**Variants of a Minibinder for a Head-Tail Connector Protein**

A tryptophan stood out at this site. It lay near the end of the target's chain, a broad aromatic surface with a rim that can hydrogen-bond, and much of the binder was arranged around it. The target was a head-tail connector protein from Alphaproteobacteria, and the binder was a minibinder of 68 residues. Nothing described here was made or tested in a laboratory: the structures were computed, and every effect on binding is a prediction.

Target sequence: MMQVSVITPPEPIVTWEQARAHLRLDDGDEQQAYVEDLVAVATAWLDGPGGWLGRALGEQTLEAVFPVCGEPAARGYPFPPFLSVVSDVPAVDGATTTVRWRAGYEAGKVPAPVRHAILLMVSHLFNNRDAVTTTAAQPAQLPLGVEALLSPYRVWSV

Starting binder sequence: VSALYYLNRMLQSYLEALTPLYRYYRRRASDGDGDDDDDRRIAADLRRFLKGLIREVNALNDEIIEAQ

Backbone model:
């Protein structure tokens, strides 16, 4: 199994404005910091390595070690969508190379179902504050409607 | 909700159930705890099956997204 590291963190994909509109809160609401934390938690459940989708959502830089091959463009870069290669540094032994690449959706290109799923999870956590306060770890299971919404976007690998 | 969407959901539930099983036997074969050919054979068979299933699920996912 390939180990993939996040080198630059993902750009945000759900704004405070979108979250507060979904929750029916006014701009400047005193709960803004709490809601932004919920957005970060919900987004982290899906985005990037260790996320549920197997995709990079916010634009980010990923790194992995690949075997040296004759066609660098034929590498299967995990966590689509792929944007561009940043660096490709061969190891001294010539057998492997360390590659950094940009992955994620360009601004405004995050699929609407994915953005909506994040908002649904934020709303769920916001209305069920005991679940947020009493657990230090992510829930083991996404809300049922969220999984249905997201299933076409899930990338599987073994 | 189309029939293809529902089928894809069902197939993904199989992936959710079976990938931990593959990882268990793969780790046993790698660690030497179950140090025999059966663990390696089970892991290889599971991997082959899962790769085939993943290919079909990814194709269905693409078709569902394209239809949106």
């Amino acid at each position: 199994m390939m180990q993939v590291s996040v080198i630059t963190p993902p750009e945000p994909i759900v704004t405070w404005e979108q979250a507060r509109a979904h929750l029916r809160l006014d701009d400047g609401d005193e709960q803004q910091a709490y809601v932004e934390d919920l957005v970060a938690v919900a987004t982290a459940w899906l985005d990037g390595p260790g996320g549920w989708l197997g995709r990079a959502l916010g634009e980010q830089t990923l790194e992995a070690v690949f075997p040296v091959c004759g066609e660098p463009a034929a590498r299967g870069y995990p966590f689509p969508p792929f944007l561009s290669v940043v660096s490709d540094v061969p190891a001294v032994d010539g057998a492997t190379t360390t590659v950094r690449w940009r992955a994620g959706y360009e601004a405004g290109k995050v699929p609407a179902p994915v953005r909506h799923a994040i908002l649904l999870m934020v709303s769920h956590l916001f209305n069920n504050r005991d679940a947020v306060t009493t657990t230090a770890a992510q829930p083991a299971q996404l809300p049922l409607g969220v999984e249905a919404l997201l299933s076409p976007y899930r990338v599987w690998s073994v | 909700v189309s029939a293809l969407y529902y089928l894809n959901r069902m197939l993904q539930s199989y992936l959710e159930a079976l990938t931990p099983l593959y990882r268990y036997y793969r780790r046993r074969a790698s660690d030497g705890d179950g140090d025999d050919d059966d663990d390696r054979r089970i892991a290889a068979d599971l991997r082959r099956f899962l790769k085939g299933l993943i290919r079909e699920v990814n194709a269905l996912n693409d078709e569902i997204i394209e239809a949106q």

The tryptophan was the target's Trp156. In the starting model, two binder helices faced it and its neighbors. On helix 1, Leu15 and Gln12 lay against Trp156, Glu16 formed a salt bridge with the target's Arg154, and Tyr5 and Arg9 reached Ala148. On helix 2, Ile54 covered Trp156, Ser157 and Val158, Leu50 touched Val158, and Asn61, Ile64 and Ile65 met the target around Pro152. Each variant below was compared with the parent, meaning the best design up to that point. The starting design was the first parent.

1. The first variant was R9H + L50F, one substitution on each helix. With both applied to the binder, binding was predicted to go down by a large margin, so the parent stayed. Arg9 had rested on the target's Ala148, and His9 still did. Leu50 had sat against Val158, whereas Phe50 only grazed it. Binder Tyr22 also lost Val158, and Asn61 lost its hydrogen bond to the backbone of Pro152. The larger aromatic ring at position 50 may have fitted poorly beside Val158, though the two substitutions were not separated.

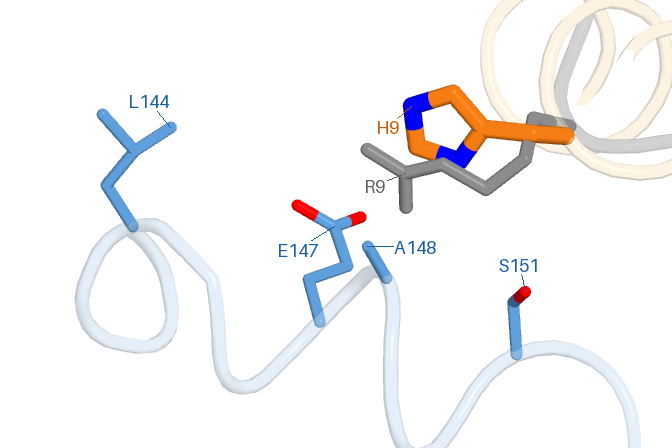
Close-up of R9H, with the old side chain in gray, the new one in orange and the target's Leu144, Glu147, Ala148 and Ser151 in blue. Here and below, any dashes link polar atoms that lie close in one sampled model; a bond that most other predictions lack is treated as absent in the text.

2. Next came L15H + V57E. This variant was predicted to bind the target far worse than the parent, which was kept. Leu15, on helix 1, had lain directly on Trp156, and Val57, on helix 2, had brushed the same ring. The model gave no trustworthy placement for either new side chain, so no new contacts can be described. A likely reason is that a greasy contact with the tryptophan was traded for polar and charged groups.

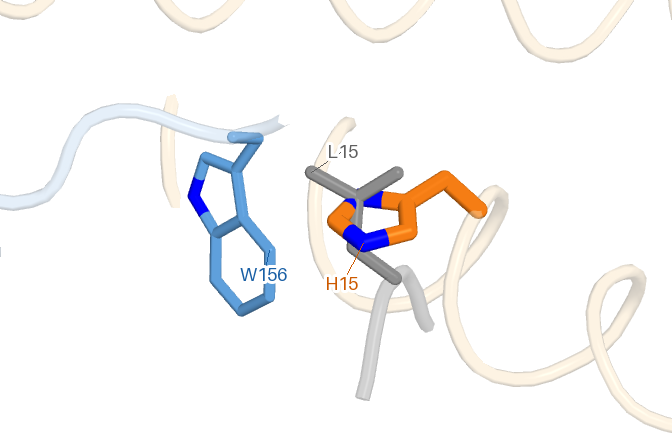
Close-up of L15H beside the target's Trp156.

3. The third variant, Y22A + R23S, trimmed two neighbors toward the end of helix 1. Under it, the predicted affinity of the binder moved plainly downward, and the parent was unchanged. Tyr22 had covered the target's Val158, and Arg23 had lightly touched Met1 and Ser157. Neither Ala22 nor Ser23 kept any lasting contact. Both replacements were much smaller, so the loss probably reflected surface left uncovered at this edge.

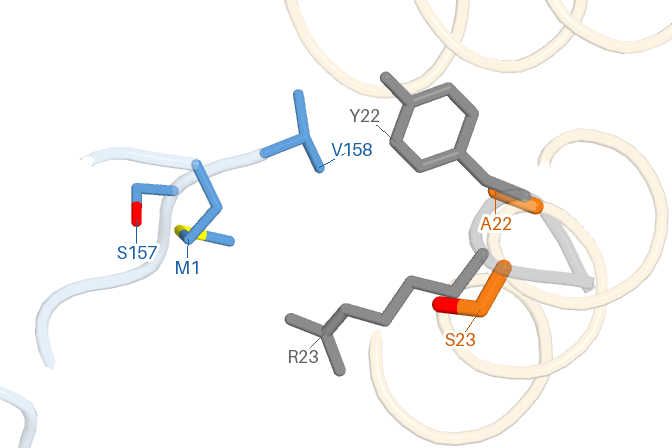
Close-up of Y22A and R23S near the target's Met1, Ser157 and Val158.

4. R9N + T19Y changed two positions on helix 1. If both were applied, binding was expected to go down, a plain loss that left the parent in place. Tyr19 gained a good deal: where Thr19 had only skimmed Trp156, the tyrosine covered Trp156 and Val158 and hydrogen-bonded to the backbone of Ser157. Asn9, however, gave up Arg9's contact with Ala148 and merely brushed Ser151. The shorter side chain at position 9 may have cost something, but the contacts alone do not explain why the pair fared worse.

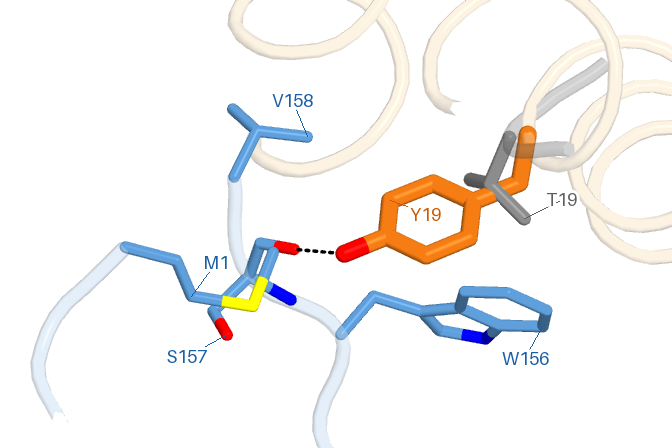
Close-up of T19Y near the target's Met1, Trp156, Ser157 and Val158.

5. N8M + T19I put two hydrophobic side chains on helix 1. This variant was predicted to bind the target better than its parent, and it became the new parent, with both substitutions carried forward. Asn8 had only brushed Ser151 and Pro152, while Met8 lay firmly against both. Ile19 covered Trp156 and Val158. On helix 2, Asn58 gained a hydrogen bond to the backbone of Trp156. There were costs: Gln12 lost its hydrogen bond to Trp156, Asn61 lost its bond to the backbone of Pro152, and Glu16 now sat near the target's Glu147, which has the same charge. Added hydrophobic cover probably outweighed these, but the shares of the two substitutions are unknown.

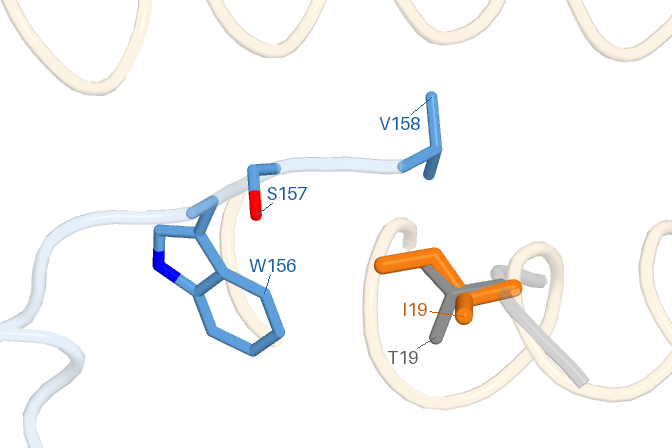
Close-up of T19I near the target's Trp156, Ser157 and Val158.

6. R26A + V57L was built on that new parent. Under these substitutions, the modelled affinity moved downward, again plainly, and the parent stayed. Arg26, on helix 1, had only grazed the target's Met1, and Ala26 had no stable contact. On helix 2, Leu57 rested on Trp156 more fully than Val57 had. In the same model, Asn58 lost its hydrogen bond to the backbone of Trp156. The bulkier leucine may have disturbed its neighbor, so that extra contact with the ring did not pay for itself.

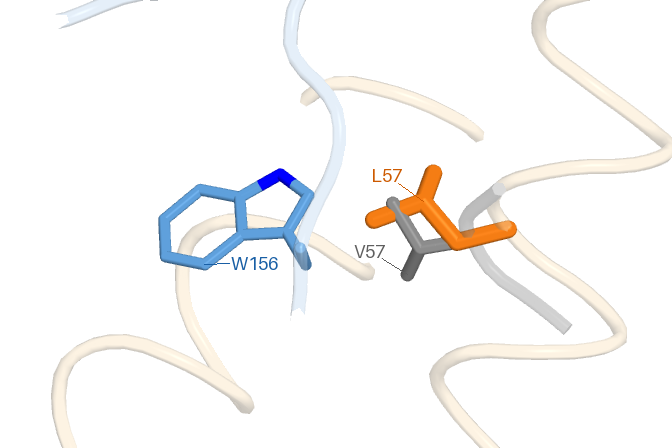
Close-up of V57L beside the target's Trp156.

7. Y5T + I19L changed both ends of helix 1's contact surface. With both in the binder, predicted binding stayed about flat, and the parent was retained. Tyr5 had hydrogen-bonded to the backbone of Ala148 and lain against Pro152, and Thr5 did neither. Leu19 covered Trp156 and Val158, just as Ile19 had. Isoleucine and leucine are similar in size and greasiness, which fits the unchanged contacts at position 19. Why losing those of Tyr5 cost so little is not clear from the model.

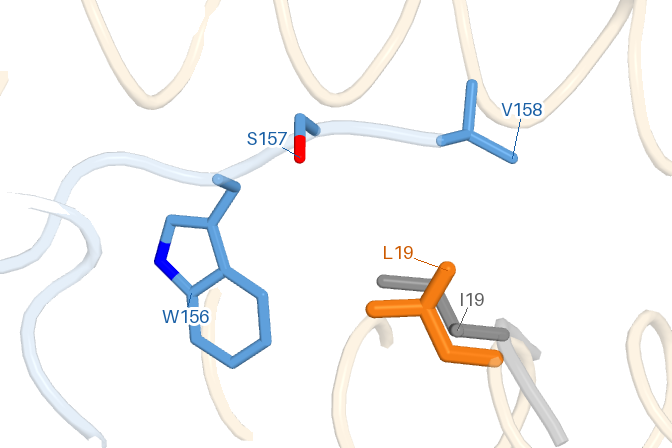
Close-up of I19L near the target's Trp156, Ser157 and Val158.

8. M8Y + Q68M joined a change on helix 1 to one at the binder's last residue. The variant was predicted to bind the target far worse, so the parent stood. Met8 had covered Ser151 and Pro152. Tyr8 kept Pro152 and hydrogen-bonded to the backbone of Ser151, but Tyr5 lost both of its contacts. Met68 gave up Gln68's hydrogen bond to the target's Tyr153 and settled on Pro152. The bulk of Tyr8 may have crowded this end of the helix, although the effect of Q68M cannot be set apart.

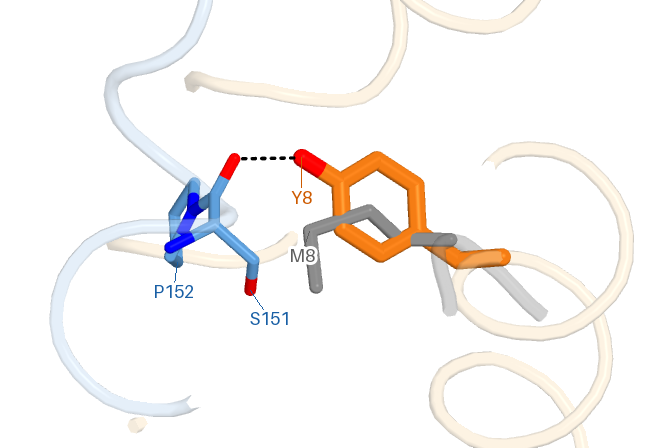
Close-up of M8Y near the target's Ser151 and Pro152.

9. Y5R + I65V again altered position 5, this time with a trim on helix 2. Under this pair, the computed affinity did not move appreciably, and the parent was kept. Arg5 held the hydrogen bond to the backbone of Ala148 but lost the contact with Pro152. Val65 still touched Pro152 and Tyr153, as Ile65 had, and Asn61 gained a hydrogen bond to the backbone of Ser151. Valine is only slightly smaller than isoleucine and just as nonpolar, which probably explains why its contacts survived.

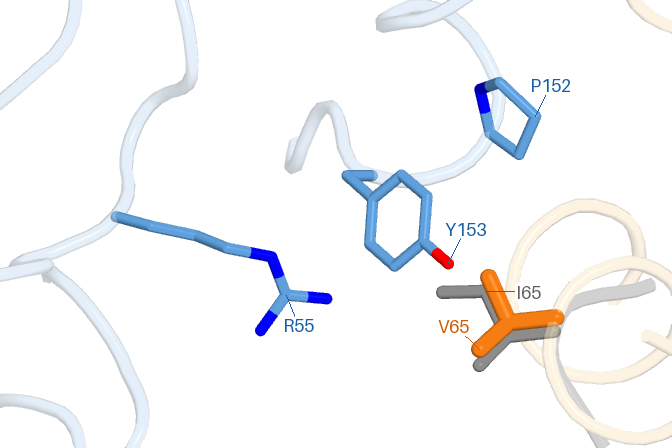
Close-up of I65V near the target's Arg55, Pro152 and Tyr153.

10. R47K + I54V made two conservative changes on helix 2. With both applied, binding was predicted to go up, and the variant became the parent, carrying these substitutions together with N8M and T19I. Arg47 had only skimmed Val158, and Lys47 had no stable contact. Val54 kept Trp156 but let go of Ser157 and Val158, while the nearby Asn58 now lay against Trp156. The smaller valine may have made room for Asn58 at the ring, though part of the gain could belong to R47K.

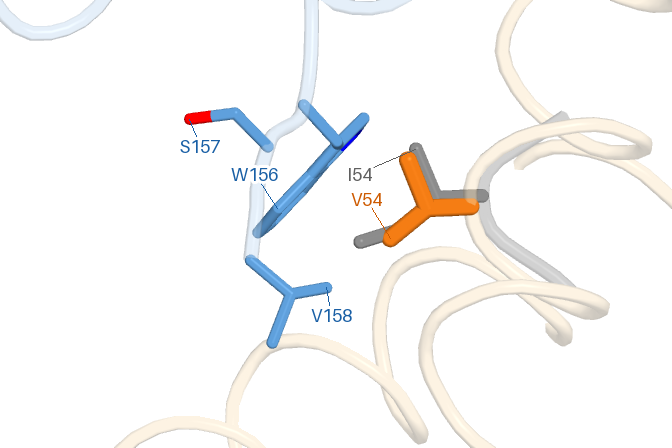
Close-up of I54V near the target's Trp156, Ser157 and Val158.

11. D31E + K51S touched the loop between the helices and the outer part of helix 2. This variant was predicted to bind the target about as well as the parent, which remained. Neither Asp31 nor Glu31 had a stable contact with the target. Lys51 had lightly touched Val158, and Ser51 did the same. Since neither position did much at the interface before or after, the flat result was probably to be expected.

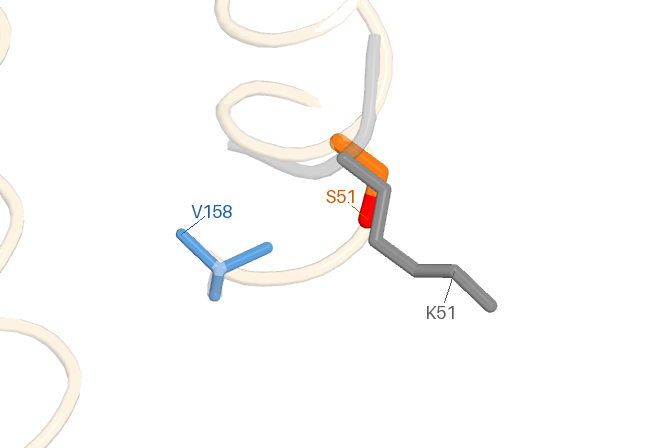
Close-up of K51S beside the target's Val158.

12. L15I + E16D altered two adjacent residues at the center of helix 1. Under it, the predicted affinity moved sharply downward, and the parent stayed. Ile15 still lay on Trp156. Asp16 kept the salt bridge with Arg154, the contact with Trp156 and the uneasy closeness to Glu147. The one listed loss was Asn58's contact with Trp156. Aspartate is shorter than glutamate, and isoleucine is branched differently from leucine, so a poorer fit is possible, but the contacts do not account for so large a drop.

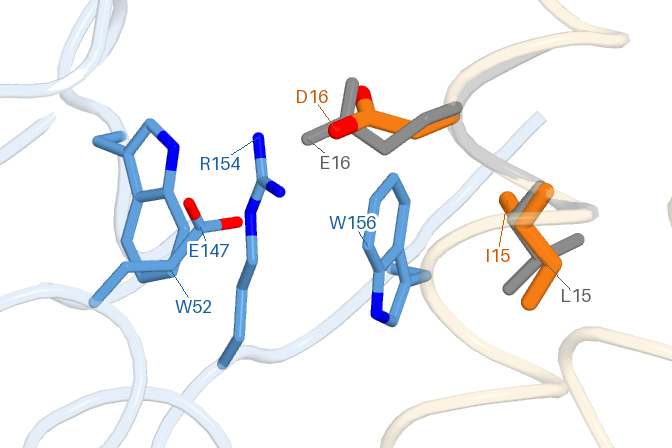
Close-up of L15I and E16D near the target's Trp52, Glu147, Arg154 and Trp156.

13. L15I + E16R kept the same change at position 15 and reversed the charge beside it. If applied, the pair was expected to lower binding by a large margin, and the parent was kept. Arg16 formed a salt bridge with Glu147 but now sat near the like-charged Arg154. Gln12 and Asn61 gained hydrogen bonds, to Trp156 and to the backbone of Pro152, while Asn58 lost both its hydrogen bond and its contact at Trp156. Reversing the charge probably exchanged one good pairing for another, so the charges alone do not explain the loss.

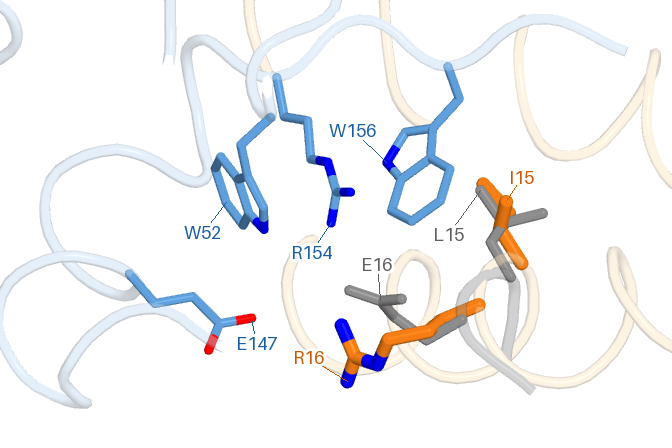
Close-up of L15I and E16R near the target's Trp52, Glu147, Arg154 and Trp156.

14. R9G + E16W removed one side chain from helix 1 and enlarged another. The variant was predicted to bind the target worse than the parent, a plain drop, and was not carried forward. Gly9 had no side chain to replace Arg9's contact with Ala148. Trp16 lost the salt bridge with Arg154 and only brushed Trp156, and Asn58 came away from that ring too. An uncharged side chain could not answer Arg154, which may be part of the cost.

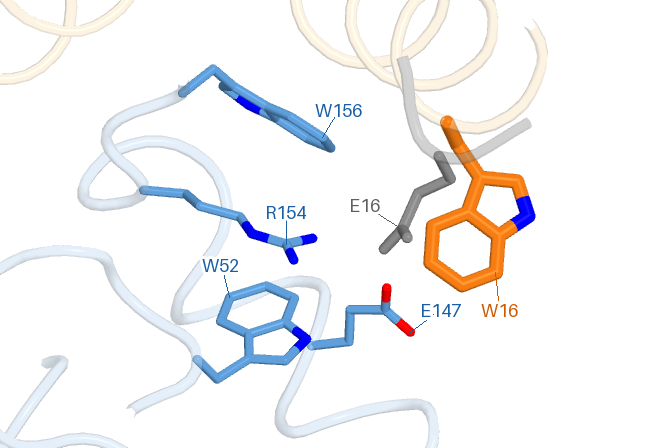
Close-up of E16W near the target's Trp52, Glu147, Arg154 and Trp156.

15. E16L + N61D changed one polar position on each helix. Under these substitutions, the modelled affinity moved far downward, and the parent stood. Glu16 had paired with Arg154 and touched Trp156. Asn61 had lain on Pro152 and hydrogen-bonded to the backbone of Arg154. The model offered no dependable placement for Leu16 or Asp61, so their new contacts are unknown. Leucine cannot form a salt bridge, which probably contributed.

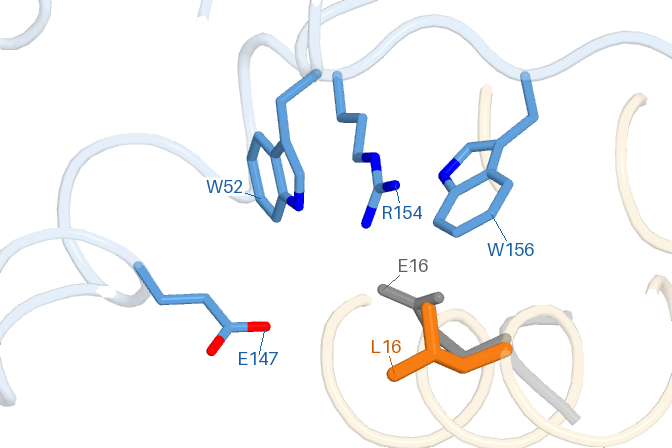
Close-up of E16L, laid onto the earlier design's pose, with the target's Trp52, Glu147, Arg154 and Trp156.

16. L50K + N61K placed two lysines on helix 2. With both applied, binding was predicted to go down by a large margin, leaving the parent as it was. Leu50 had rested on Val158, and Asn61 had served Pro152 and the backbone of Arg154. Neither lysine was placed reliably. A charged group suits a nonpolar neighbor such as Val158 poorly, which is a plausible reason for part of the loss.

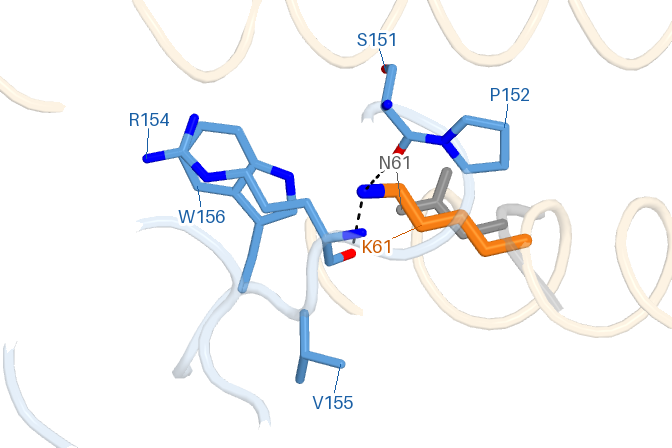
Close-up of N61K near the target's Ser151, Pro152, Arg154, Val155 and Trp156.

17. Q12V + I65Y changed a polar residue on helix 1 and a hydrophobic one on helix 2. The variant was predicted to bind the target far worse, and the parent was kept. Val12 still touched Trp156 but lost Gln12's hydrogen bond to the backbone of Ser151. Tyr65 reached the target's Arg55 and Tyr153 and hydrogen-bonded to Tyr105, but it left Pro152. Glu16 lost both its salt bridge and its contact with Trp156. Valine cannot replace glutamine's hydrogen bond, and the larger Tyr65 may also have shifted the fit.

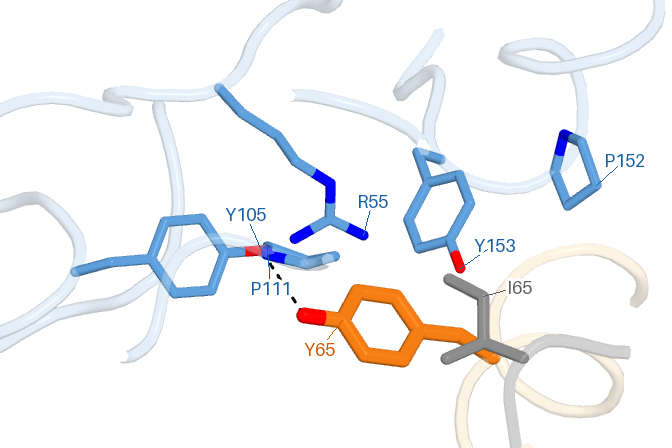
Close-up of I65Y near the target's Arg55, Tyr105, Pro111, Pro152 and Tyr153.

The overall best was the variant from paragraph 10, which carried N8M, T19I, R47K and I54V. It was predicted to bind far better than the starting design.

Final binder sequence: VSALYYLMRMLQSYLEALIPLYRYYRRRASDGDGDDDDDRRIAADLKRFLKGLVREVNALNDEIIEAQ

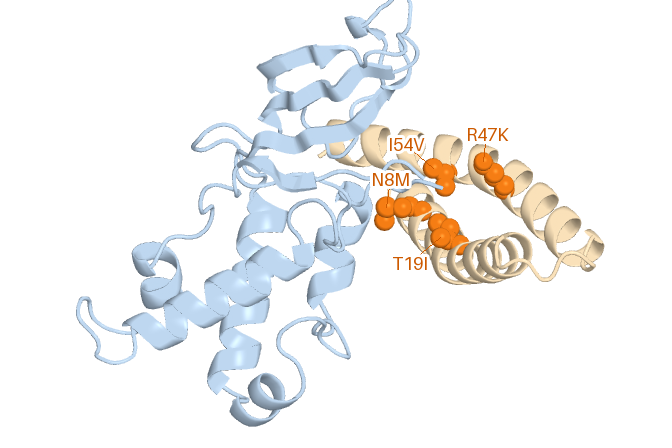
The whole final complex, with the target in pale blue, the binder in pale orange, and the side chains that differ from the start shown as orange spheres.

What this target wants from a binder, as far as the predictions go, is a hydrophobic surface around Trp156 with a few well-placed polar groups at its edge. They favor leucine at position 15: histidine and isoleucine both came with large losses, always alongside another change. Position 19 suits a mid-sized aliphatic side chain, either isoleucine or leucine. Methionine at 8 and valine at 54 belonged to the improved designs, though neither was tested alone.

Glutamate at 16 is worth keeping. Aspartate, arginine, tryptophan and leucine all came with losses there, each paired with a second substitution. Asparagine at 61 and leucine at 50 also look worth holding, with the same caution, as does arginine at 9. Position 65 seems to accept valine, while tyrosine there came with a large loss. Position 5 appears forgiving, and position 51 tolerated serine.

The predictions advise against putting charge where the binder meets Trp156 or Val158, against stripping side chains from the edge near Val158, and against judging a substitution by its new contacts alone. Tyr19 and Leu57 both gained contact with Trp156 in variants that were predicted to be worse.